The target is an AhpC/TSA family protein from Paenibacillaceae: MISENGPDLGSFISAKEYINQSGSALNLRSIRGTKVLLFISMHCVRCMELVPELQQMHLPHARFILFSTGSDEDHKELDEFLQRKWPIVSLSPEQMEEDFLIRSHPFGLVIDENQQVCNKGTVYTSNELLELAGTRGAGNLLKVLRNYVRRK

The starting design is a 72-residue minibinder: SEPDERRAQSLSDQRSTIVAKLQEFEAEQKEDPGAMTPGEAALVRSHYEGQIQFVEFLQEKHAEAAARRAAQ

Co-folded model of the target and the binder:
Amino acid sequence: MISENGPDLGSFISAKEYINQSGSALNLRSIRGTKVLLFISMHCVRCMELVPELQQMHLPHARFILFSTGSDEDHKELDEFLQRKWPIVSLSPEQMEEDFLIRSHPFGLVIDENQQVCNKGTVYTSNELLELAGTRGAGNLLKVLRNYVRRK
Amino acid sequence: SEPDERRAQSLSDQRSTIVAKLQEFEAEQKEDPGAMTPGEAALVRSHYEGQIQFVEFLQEKHAEAAARRAAQ
Repeated sequence: MISENGPDLGSFISAKEYINQSGSALNLRSIRGTKVLLFISMHCVRCMELVPELQQMHLPHARFILFSTGSDEDHKELDEFLQRKWPIVSLSPEQMEEDFLIRSHPFGLVIDENQQVCNKGTVYTSNELLELAGTRGAGNLLKVLRNYVRRK
Repeated sequence: SEPDERRAQSLSDQRSTIVAKLQEFEAEQKEDPGAMTPGEAALVRSHYEGQIQFVEFLQEKHAEAAARRAAQ
């Protein structure tokens, strides 16, 4: 039986301190409210297809954090392309699995202020990520995009 | 240099692939105009256009870096 990607719904993420692209500390436990965590690799085709949508993404009621595997140069270019809008944390694949049980990308986790997993899933568009976060309803329009992207 | 040329070609190929996907989508819309509403089609189009924009950004960054290396 193949293990499901990501931690079980309702489980708790252990608090750790991470370092963002500016060298600043980022501790998930100290962030109040809902957190939306996106896990990507700079070597993943589906992830690179998702990145452009993050530039335009609006997430007013949650904190968004991008965890990425890649080189420092990859992450500098990513940060510039995203107009420094989002915190980026560099993680190795081993750290993603150890800390978050993430084994495939792209993948979203939604956790609350107590670090409890509220939602999770594979996401290929920014609208799918917003749906996970509960920020936007899953209308017919967004379902059409999701279905088309997933078929291709 | 050879590595610089390979990366430039890889980015060019990637861009061409995304353009071909967008062209395929447009052909699908022409063949079956009722398959999607205009709003649905606009979302799919925007999805591919964003990918093209990102690859063009990477091409620009690569060209700048390659020029700096050649000027050392």

The site is largely helical, and the binder meets it with two helices. At one end, binder Phe54 rests on a hydrophobic patch of target Met48, Val51, Pro52 and Phe81, while binder Phe57 and Lys61 cover an acidic rim at target Glu77 and Glu80. In the middle, target Glu49 and Glu53 pair with binder Lys21 and His47. At the other end, both binder helices and their connecting loop engage a mostly hydrophobic target surface running from Leu141 to Lys152.

All structures and binding effects described here are computed, and none is measured.

## Round 1: position 59

Gln59Met scores about level with the starting design, which remains the baseline. Neither side chain at this helix 2 position makes a lasting contact with the target.

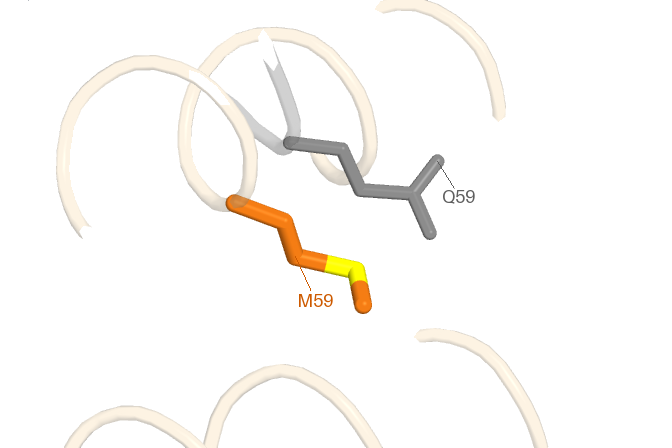
Gln59Met, with the old side chain in gray and the new in orange; target residues, blue in the close-ups, are too distant to appear here. Throughout, dashed lines are the polar contacts of just the one model drawn; the text goes by what most predictions agree on, which may be fewer bonds.

## Round 2: positions 24 and 54

Glu24Lys + Phe54Trp is a predicted gain and becomes the baseline. On helix 1, position 24 gives up its salt bridge to target Lys152. On helix 2, Trp54 keeps the phenylalanine's partners and also reaches target Leu78, while binder Leu58 comes against target Glu77. The larger ring plausibly fills the patch better, although this round cannot separate the two mutations.

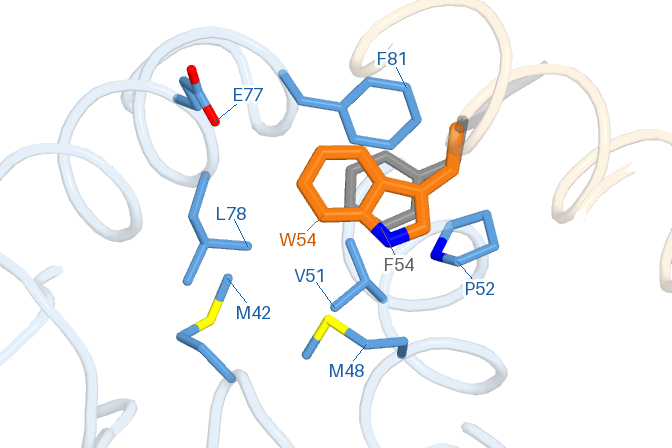
Phe54Trp among target Met42, Met48, Val51, Pro52, Glu77, Leu78 and Phe81.

## Round 3: positions 40 and 61

Glu40Lys + Lys61Gln scores far below the baseline, and the binder cannot be placed reliably. In the baseline, Glu40 lies against target Leu141 and Val144, and Lys61 touches target Glu77 and forms a salt bridge with Glu80. Removing a positive charge beside that acidic rim is one possible cause, and the charge reversal at 40 is another.

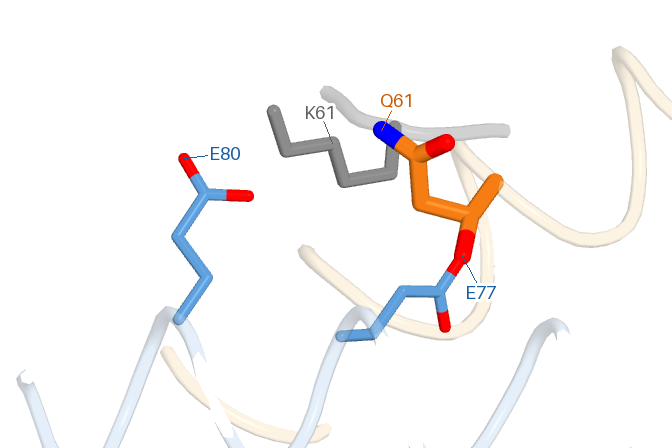
Lys61Gln beside target Glu77 and Glu80.

## Round 4: positions 26 and 54

Glu26Leu + Trp54Phe is predicted to bind more weakly than the baseline. Position 26, on helix 1, has no steady target partner in either form. The smaller ring at 54 loses target Leu78, and binder Met36 and Leu58 lose target Val144 and Glu77, respectively. Since Lys24 is still present, this points toward tryptophan as the useful part of round 2, though Leu26 may have an indirect effect.

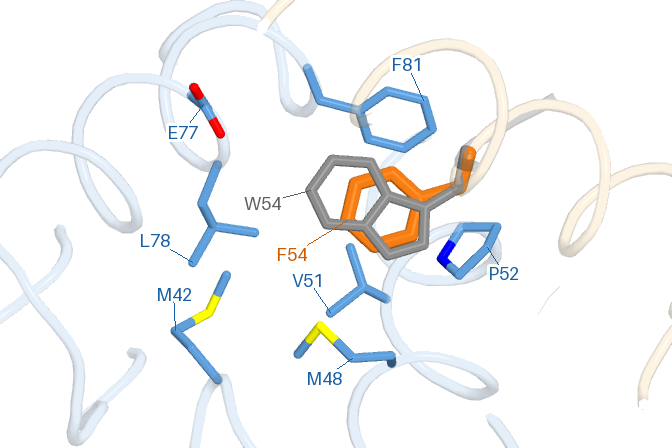
Trp54Phe with target Met48, Val51, Pro52, Leu78 and Phe81.

## Round 5: positions 51 and 54

Gln51Met + Trp54Leu is a large predicted loss, with no dependable model of the complex. Baseline Gln51 sits against target Glu49, one helical turn from binder Trp54. Leucine is hydrophobic but probably too small to cover the tryptophan's patch, and the methionine may share the blame.

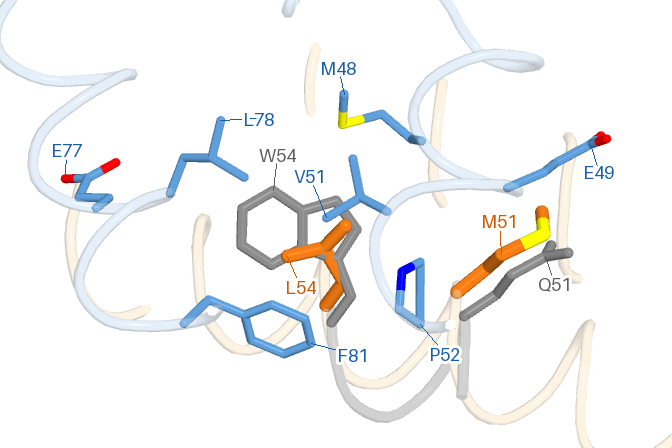
Gln51Met + Trp54Leu near target Met48, Glu49, Pro52, Leu78 and Phe81.

## Round 6: position 14

Gln14Leu leaves predicted binding essentially unchanged and is not kept. The glutamine on helix 1 has no stable target contact, whereas leucine grazes target Val45 and Met48. Binder Arg7 also gains salt bridges to target Asp74 and Glu77, and binder Gln51 a hydrogen bond to the backbone of target Glu49. Extra contacts in a model need not improve its score.

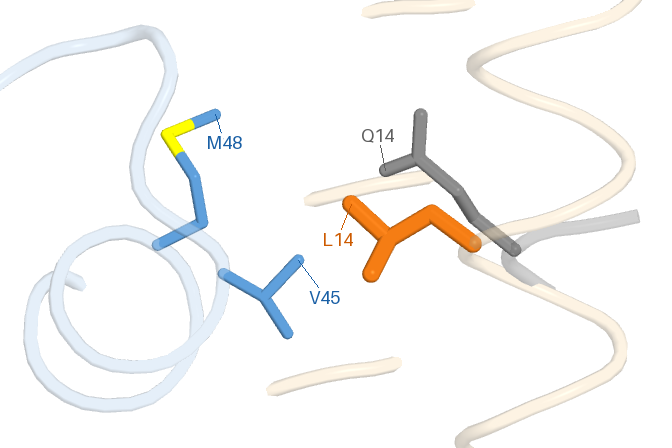
Gln14Leu beside target Val45 and Met48.

## Round 7: positions 40 and 58

Glu40Tyr + Leu58Phe is far inferior to the baseline by the score, and its placement is uncertain. Both mutations put rings where smaller side chains already meet the target, Glu40 at target Leu141 and Val144, and Leu58 at target Glu77. Crowding at either position could be responsible.

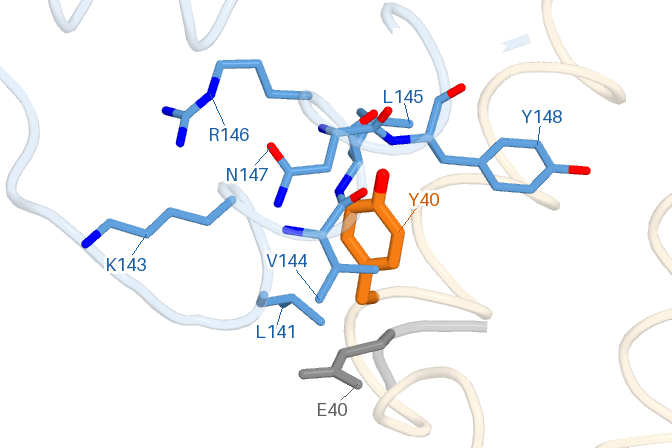
Glu40Tyr laid onto the earlier design's pose, near target Leu141, Val144, Leu145 and Tyr148.

## Round 8: positions 25 and 54

Phe25Leu + Trp54Met is a much poorer predicted binder and finds no convincing position on the target. It removes an aromatic ring at each end of the interface: Phe25 against target Tyr148, and Trp54 on the hydrophobic patch. Hydrophobicity alone seems not to replace a broad, flat surface at one or both positions.

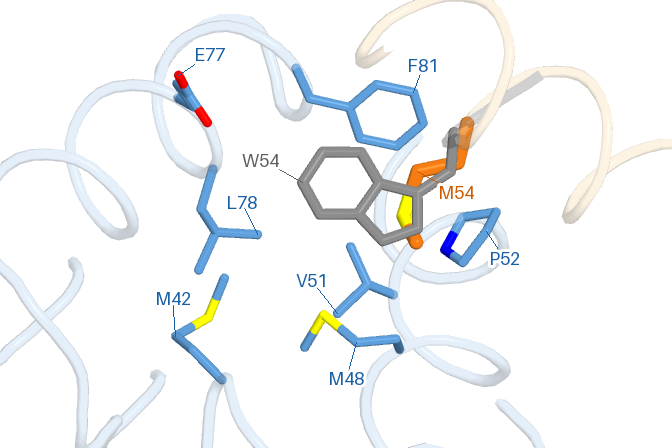
Trp54Met among target Met48, Val51, Pro52, Leu78 and Phe81.

## Round 9: positions 28 and 54

Glu28Pro + Trp54Tyr scores on a par with the baseline, which stays in place. Proline on helix 1 gives up the hydrogen bond to target Tyr148, and Tyr54 holds target Met48, Val51, Pro52 and Phe81 but misses Leu78. Another aromatic is thus tolerated at 54, at least in this pairing. The contacts do not explain why it fares better than the phenylalanine variant of round 4.

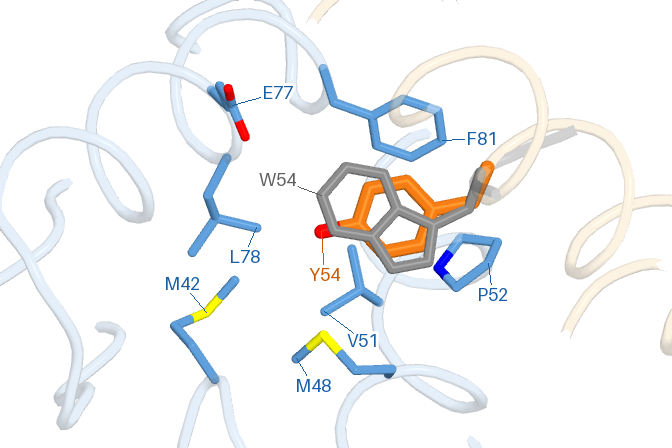
Trp54Tyr with target Met48, Val51, Pro52, Leu78 and Phe81.

## Round 10: positions 51 and 58

Gln51Lys + Leu58Ile brings a large predicted loss, with no trustworthy pose to inspect. Lysine might seem a good match for Gln51's partner, target Glu49, but its long side chain also needs room. Isoleucine branches close to the backbone and may disturb helix 2 or the contact Leu58 makes with target Glu77.

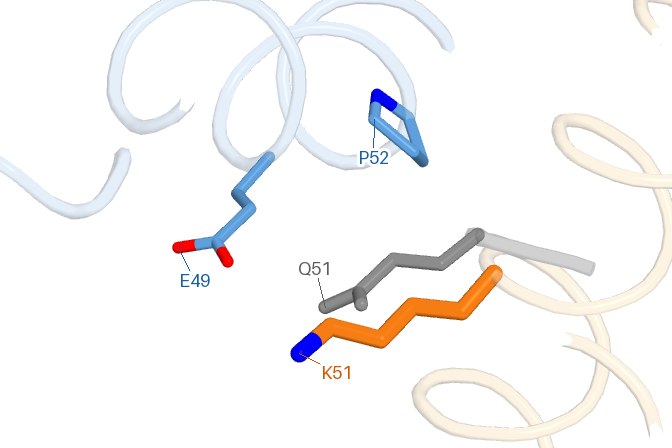
Gln51Lys beside target Glu49 and Pro52.

## Round 11: positions 53 and 61

Gln53Phe + Lys61His is predicted to bind far more weakly, and the modelled complex is unreliable. Baseline Gln53 only brushes target Phe81, whereas Lys61 pairs with target Glu80. Histidine is shorter and mostly neutral, so the result echoes round 3 in suggesting a role for the lysine, again with a second mutation clouding the cause.

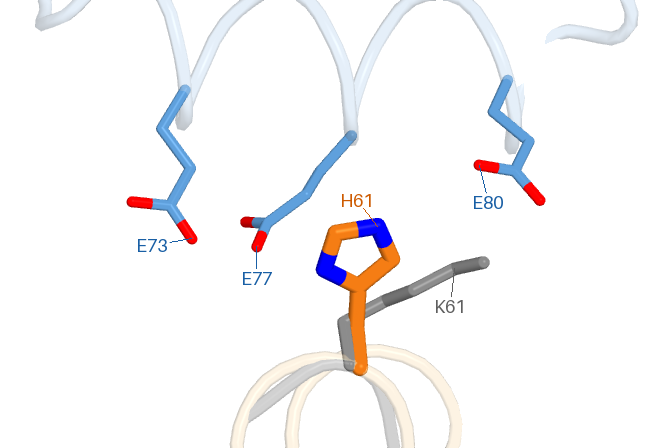
Lys61His near target Glu73, Glu77 and Glu80.

## Round 12: positions 51 and 54

Gln51Leu + Trp54Leu scores far below the baseline and has no well-defined placement. As in round 5, the side chains facing target Glu49 and the hydrophobic patch change together. Leu54 is the common suspect, but both variants also put a nonpolar group beside the target's glutamate.

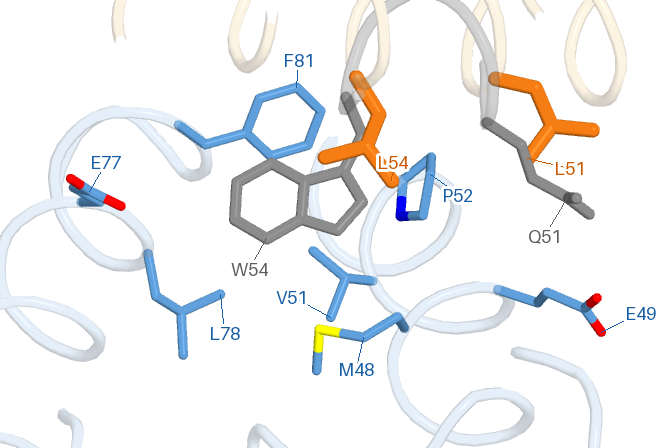
Gln51Leu + Trp54Leu near target Met48, Glu49, Pro52, Leu78 and Phe81.

## Round 13: positions 43 and 57

Leu43Lys + Phe57Val is a much poorer predicted binder, too uncertain in position for new contacts to be read. Lysine brings a charge to where Leu43 meets target Leu141, Leu142 and Leu145. Valine removes the ring that spans target Glu77, Glu80 and Phe81. On this round alone, either could account for the loss.

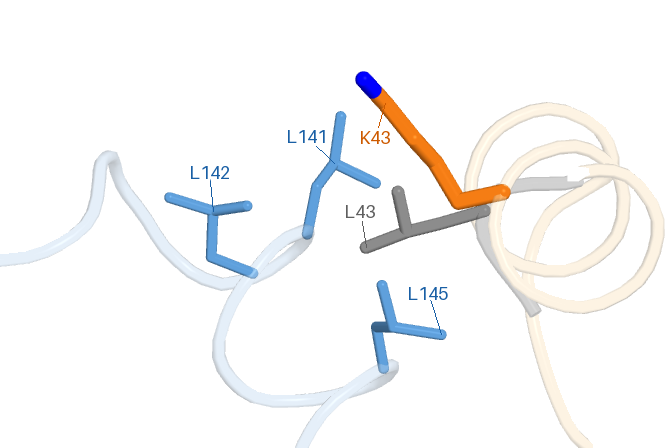
Leu43Lys beside target Leu141, Leu142 and Leu145.

## Round 14: position 43

Leu43Met is inferior to the baseline by the score. Methionine meets target Leu141, Leu142 and Leu145 just as leucine does, so the contacts leave the decline unexplained.

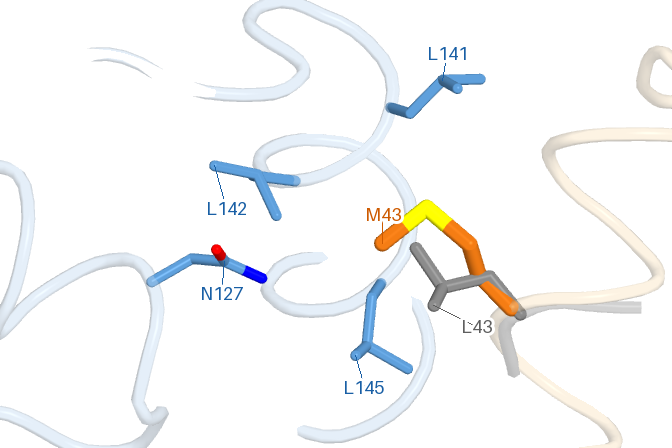
Leu43Met with target Asn127, Leu141, Leu142 and Leu145.

## Round 15: positions 40 and 58

Glu40Arg + Leu58Ile is a large predicted loss, and the binder shifts on the target. Arg40 holds none of the glutamate's contacts, while Ile58 faces target Val45, Met48 and Glu49 instead of Glu77. Binder Arg7, Gln14 and Phe57 find new partners, but the salt bridge from binder Lys21 to target Glu49 breaks, and binder Met36 and Leu43 lose target Val144 and Leu145, respectively. The new contacts apparently cannot make up for those surrendered.

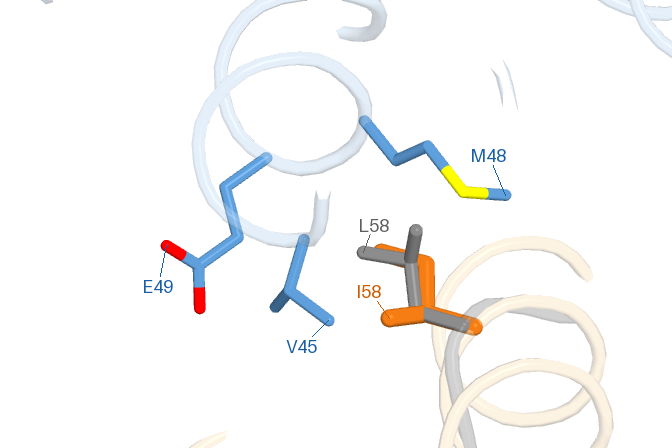
Leu58Ile near target Val45, Met48 and Glu49, with the old binder laid onto the new pose.

## Round 16: positions 24 and 28

Lys24Ala + Glu28Lys scores below the baseline. Both new side chains merely skim target Tyr148, the hydrogen bond from binder Glu28 disappears, and binder Leu58 leaves target Glu77. Round 9 loses the same hydrogen bond at no net cost, so that alone is an unconvincing explanation. A new positive charge near target Lys152 may contribute.

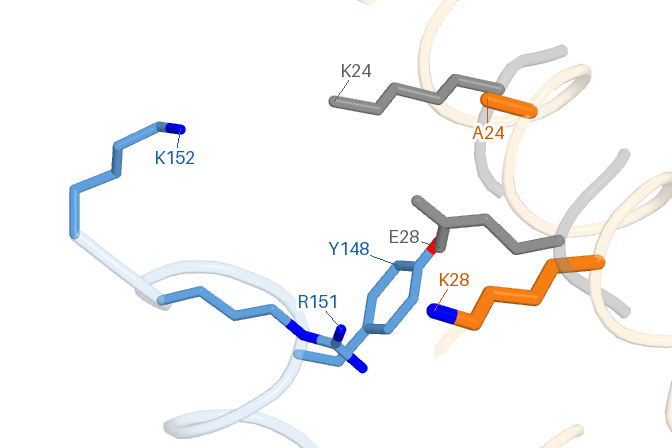
Lys24Ala + Glu28Lys near target Tyr148, Arg151 and Lys152.

## Round 17: positions 43 and 53

Leu43Lys + Gln53Arg is superior by the score, and both mutations join the baseline. Lys43 retains only Leu145 among the target leucines, while Arg53 keeps a light touch on target Phe81 and adds one on Gln55. These contacts do not explain the predicted gain or show which mutation supplies it. Because Lys43 is acceptable here, Phe57Val becomes the likelier cause of the loss in round 13.

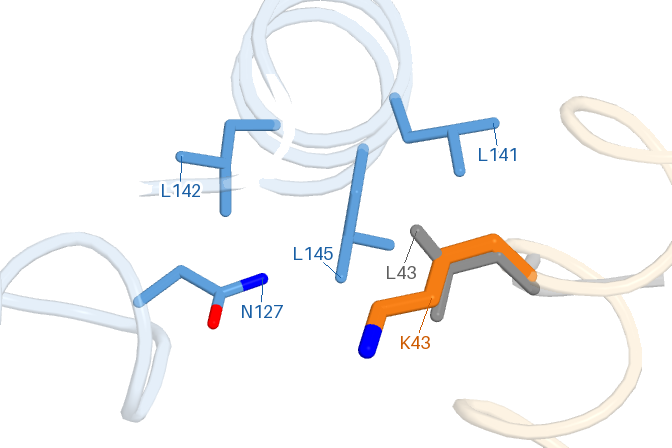
Leu43Lys with target Asn127, Leu141, Leu142 and Leu145.

## Round 18: position 30

Lys30Ala scores about the same as the new baseline and is not carried forward. Neither residue at this helix 1 position engages the target consistently.

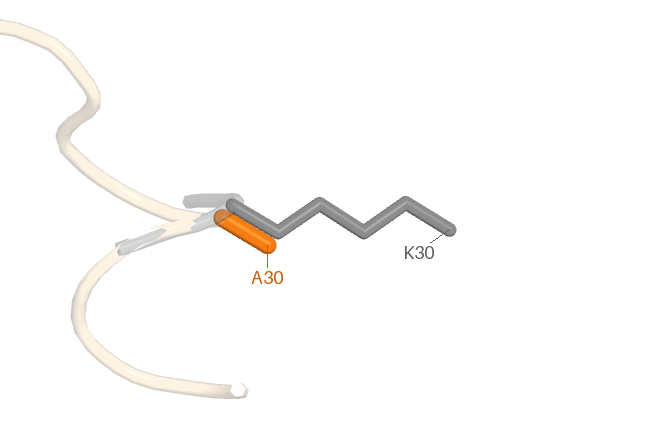
Lys30Ala, with no target residue near enough to draw.

## Round 19: position 51

Gln51Gly is predicted to bind much more tightly and becomes the baseline. Where glutamine presses against target Glu49, glycine only lightly meets Met48, Glu49 and Pro52. The firmer new contacts arise on helix 1: binder Arg7 forms a salt bridge with target Asp74, and binder Gln14 rests on target Val45 and hydrogen-bonds to the backbone of Met42. Glycine usually costs helix stability, but removing the side chain may let the binder seat better. That reading also fits the losses in the paired variants carrying methionine, lysine or leucine here.

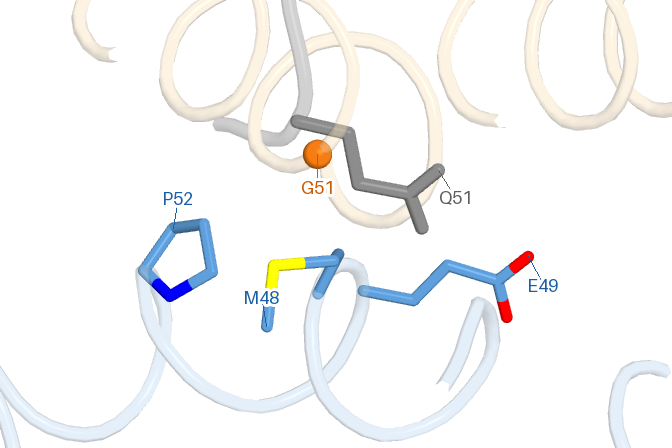
Gln51Gly beside target Met48, Glu49 and Pro52.

## The design and its site

The best design carries Glu24Lys + Leu43Lys + Gln51Gly + Gln53Arg + Phe54Trp. It scores far above the start, and its interface is predicted with confidence.

Its sequence is: SEPDERRAQSLSDQRSTIVAKLQKFEAEQKEDPGAMTPGEAAKVRSHYEGGIRWVEFLQEKHAEAAARRAAQ

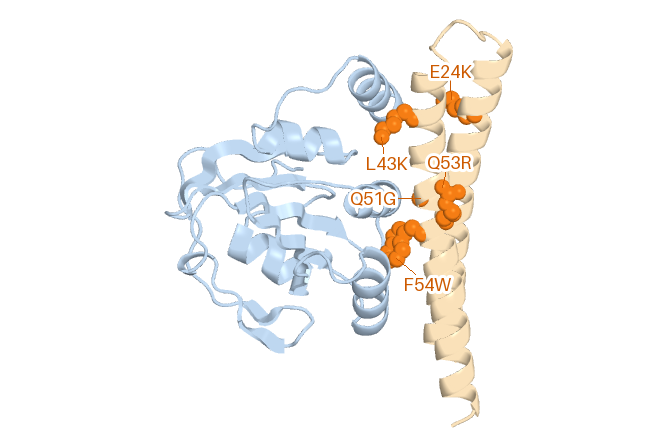
The whole final complex, with the target in pale blue, the binder in pale orange and side chains that differ from the start as orange spheres.

The predictions favor a large aromatic at binder position 54, where tryptophan ends up against target Met42, Met48, Val51, Pro52, Glu77, Leu78 and Phe81; tyrosine is a possible alternative. One turn away, they favor glycine at 51, the only predicted gain traced to a single mutation. Binder Phe57, Leu58 and Lys61 line the rim around target Glu77 and appear worth preserving, although Lys61 no longer forms its salt bridge in the final model.

In the middle, the favored design offers polar partners: binder Lys21 for target Glu49 and binder His47 for target Glu53, with Arg7 and Gln14 extending the contacts of helix 1. At the other end, binder Phe25, Met36, Val44 and Tyr48 surround target Tyr148 with aromatic and hydrophobic surface, while binder Glu40 and Lys43 lie along target Leu141, Val144 and Leu145. These roles rest mostly on modelled contacts rather than isolated mutations.

The predictions disfavor methionine at binder position 43. They also disfavor variants with a nonaromatic residue at 54, a bulky replacement at 51, valine at 57, or the tested substitutes for Glu40, Leu58 and Lys61, though all of that evidence comes from paired mutations. Single changes away from the interface, at 30 and 59, leave predicted binding about where it is.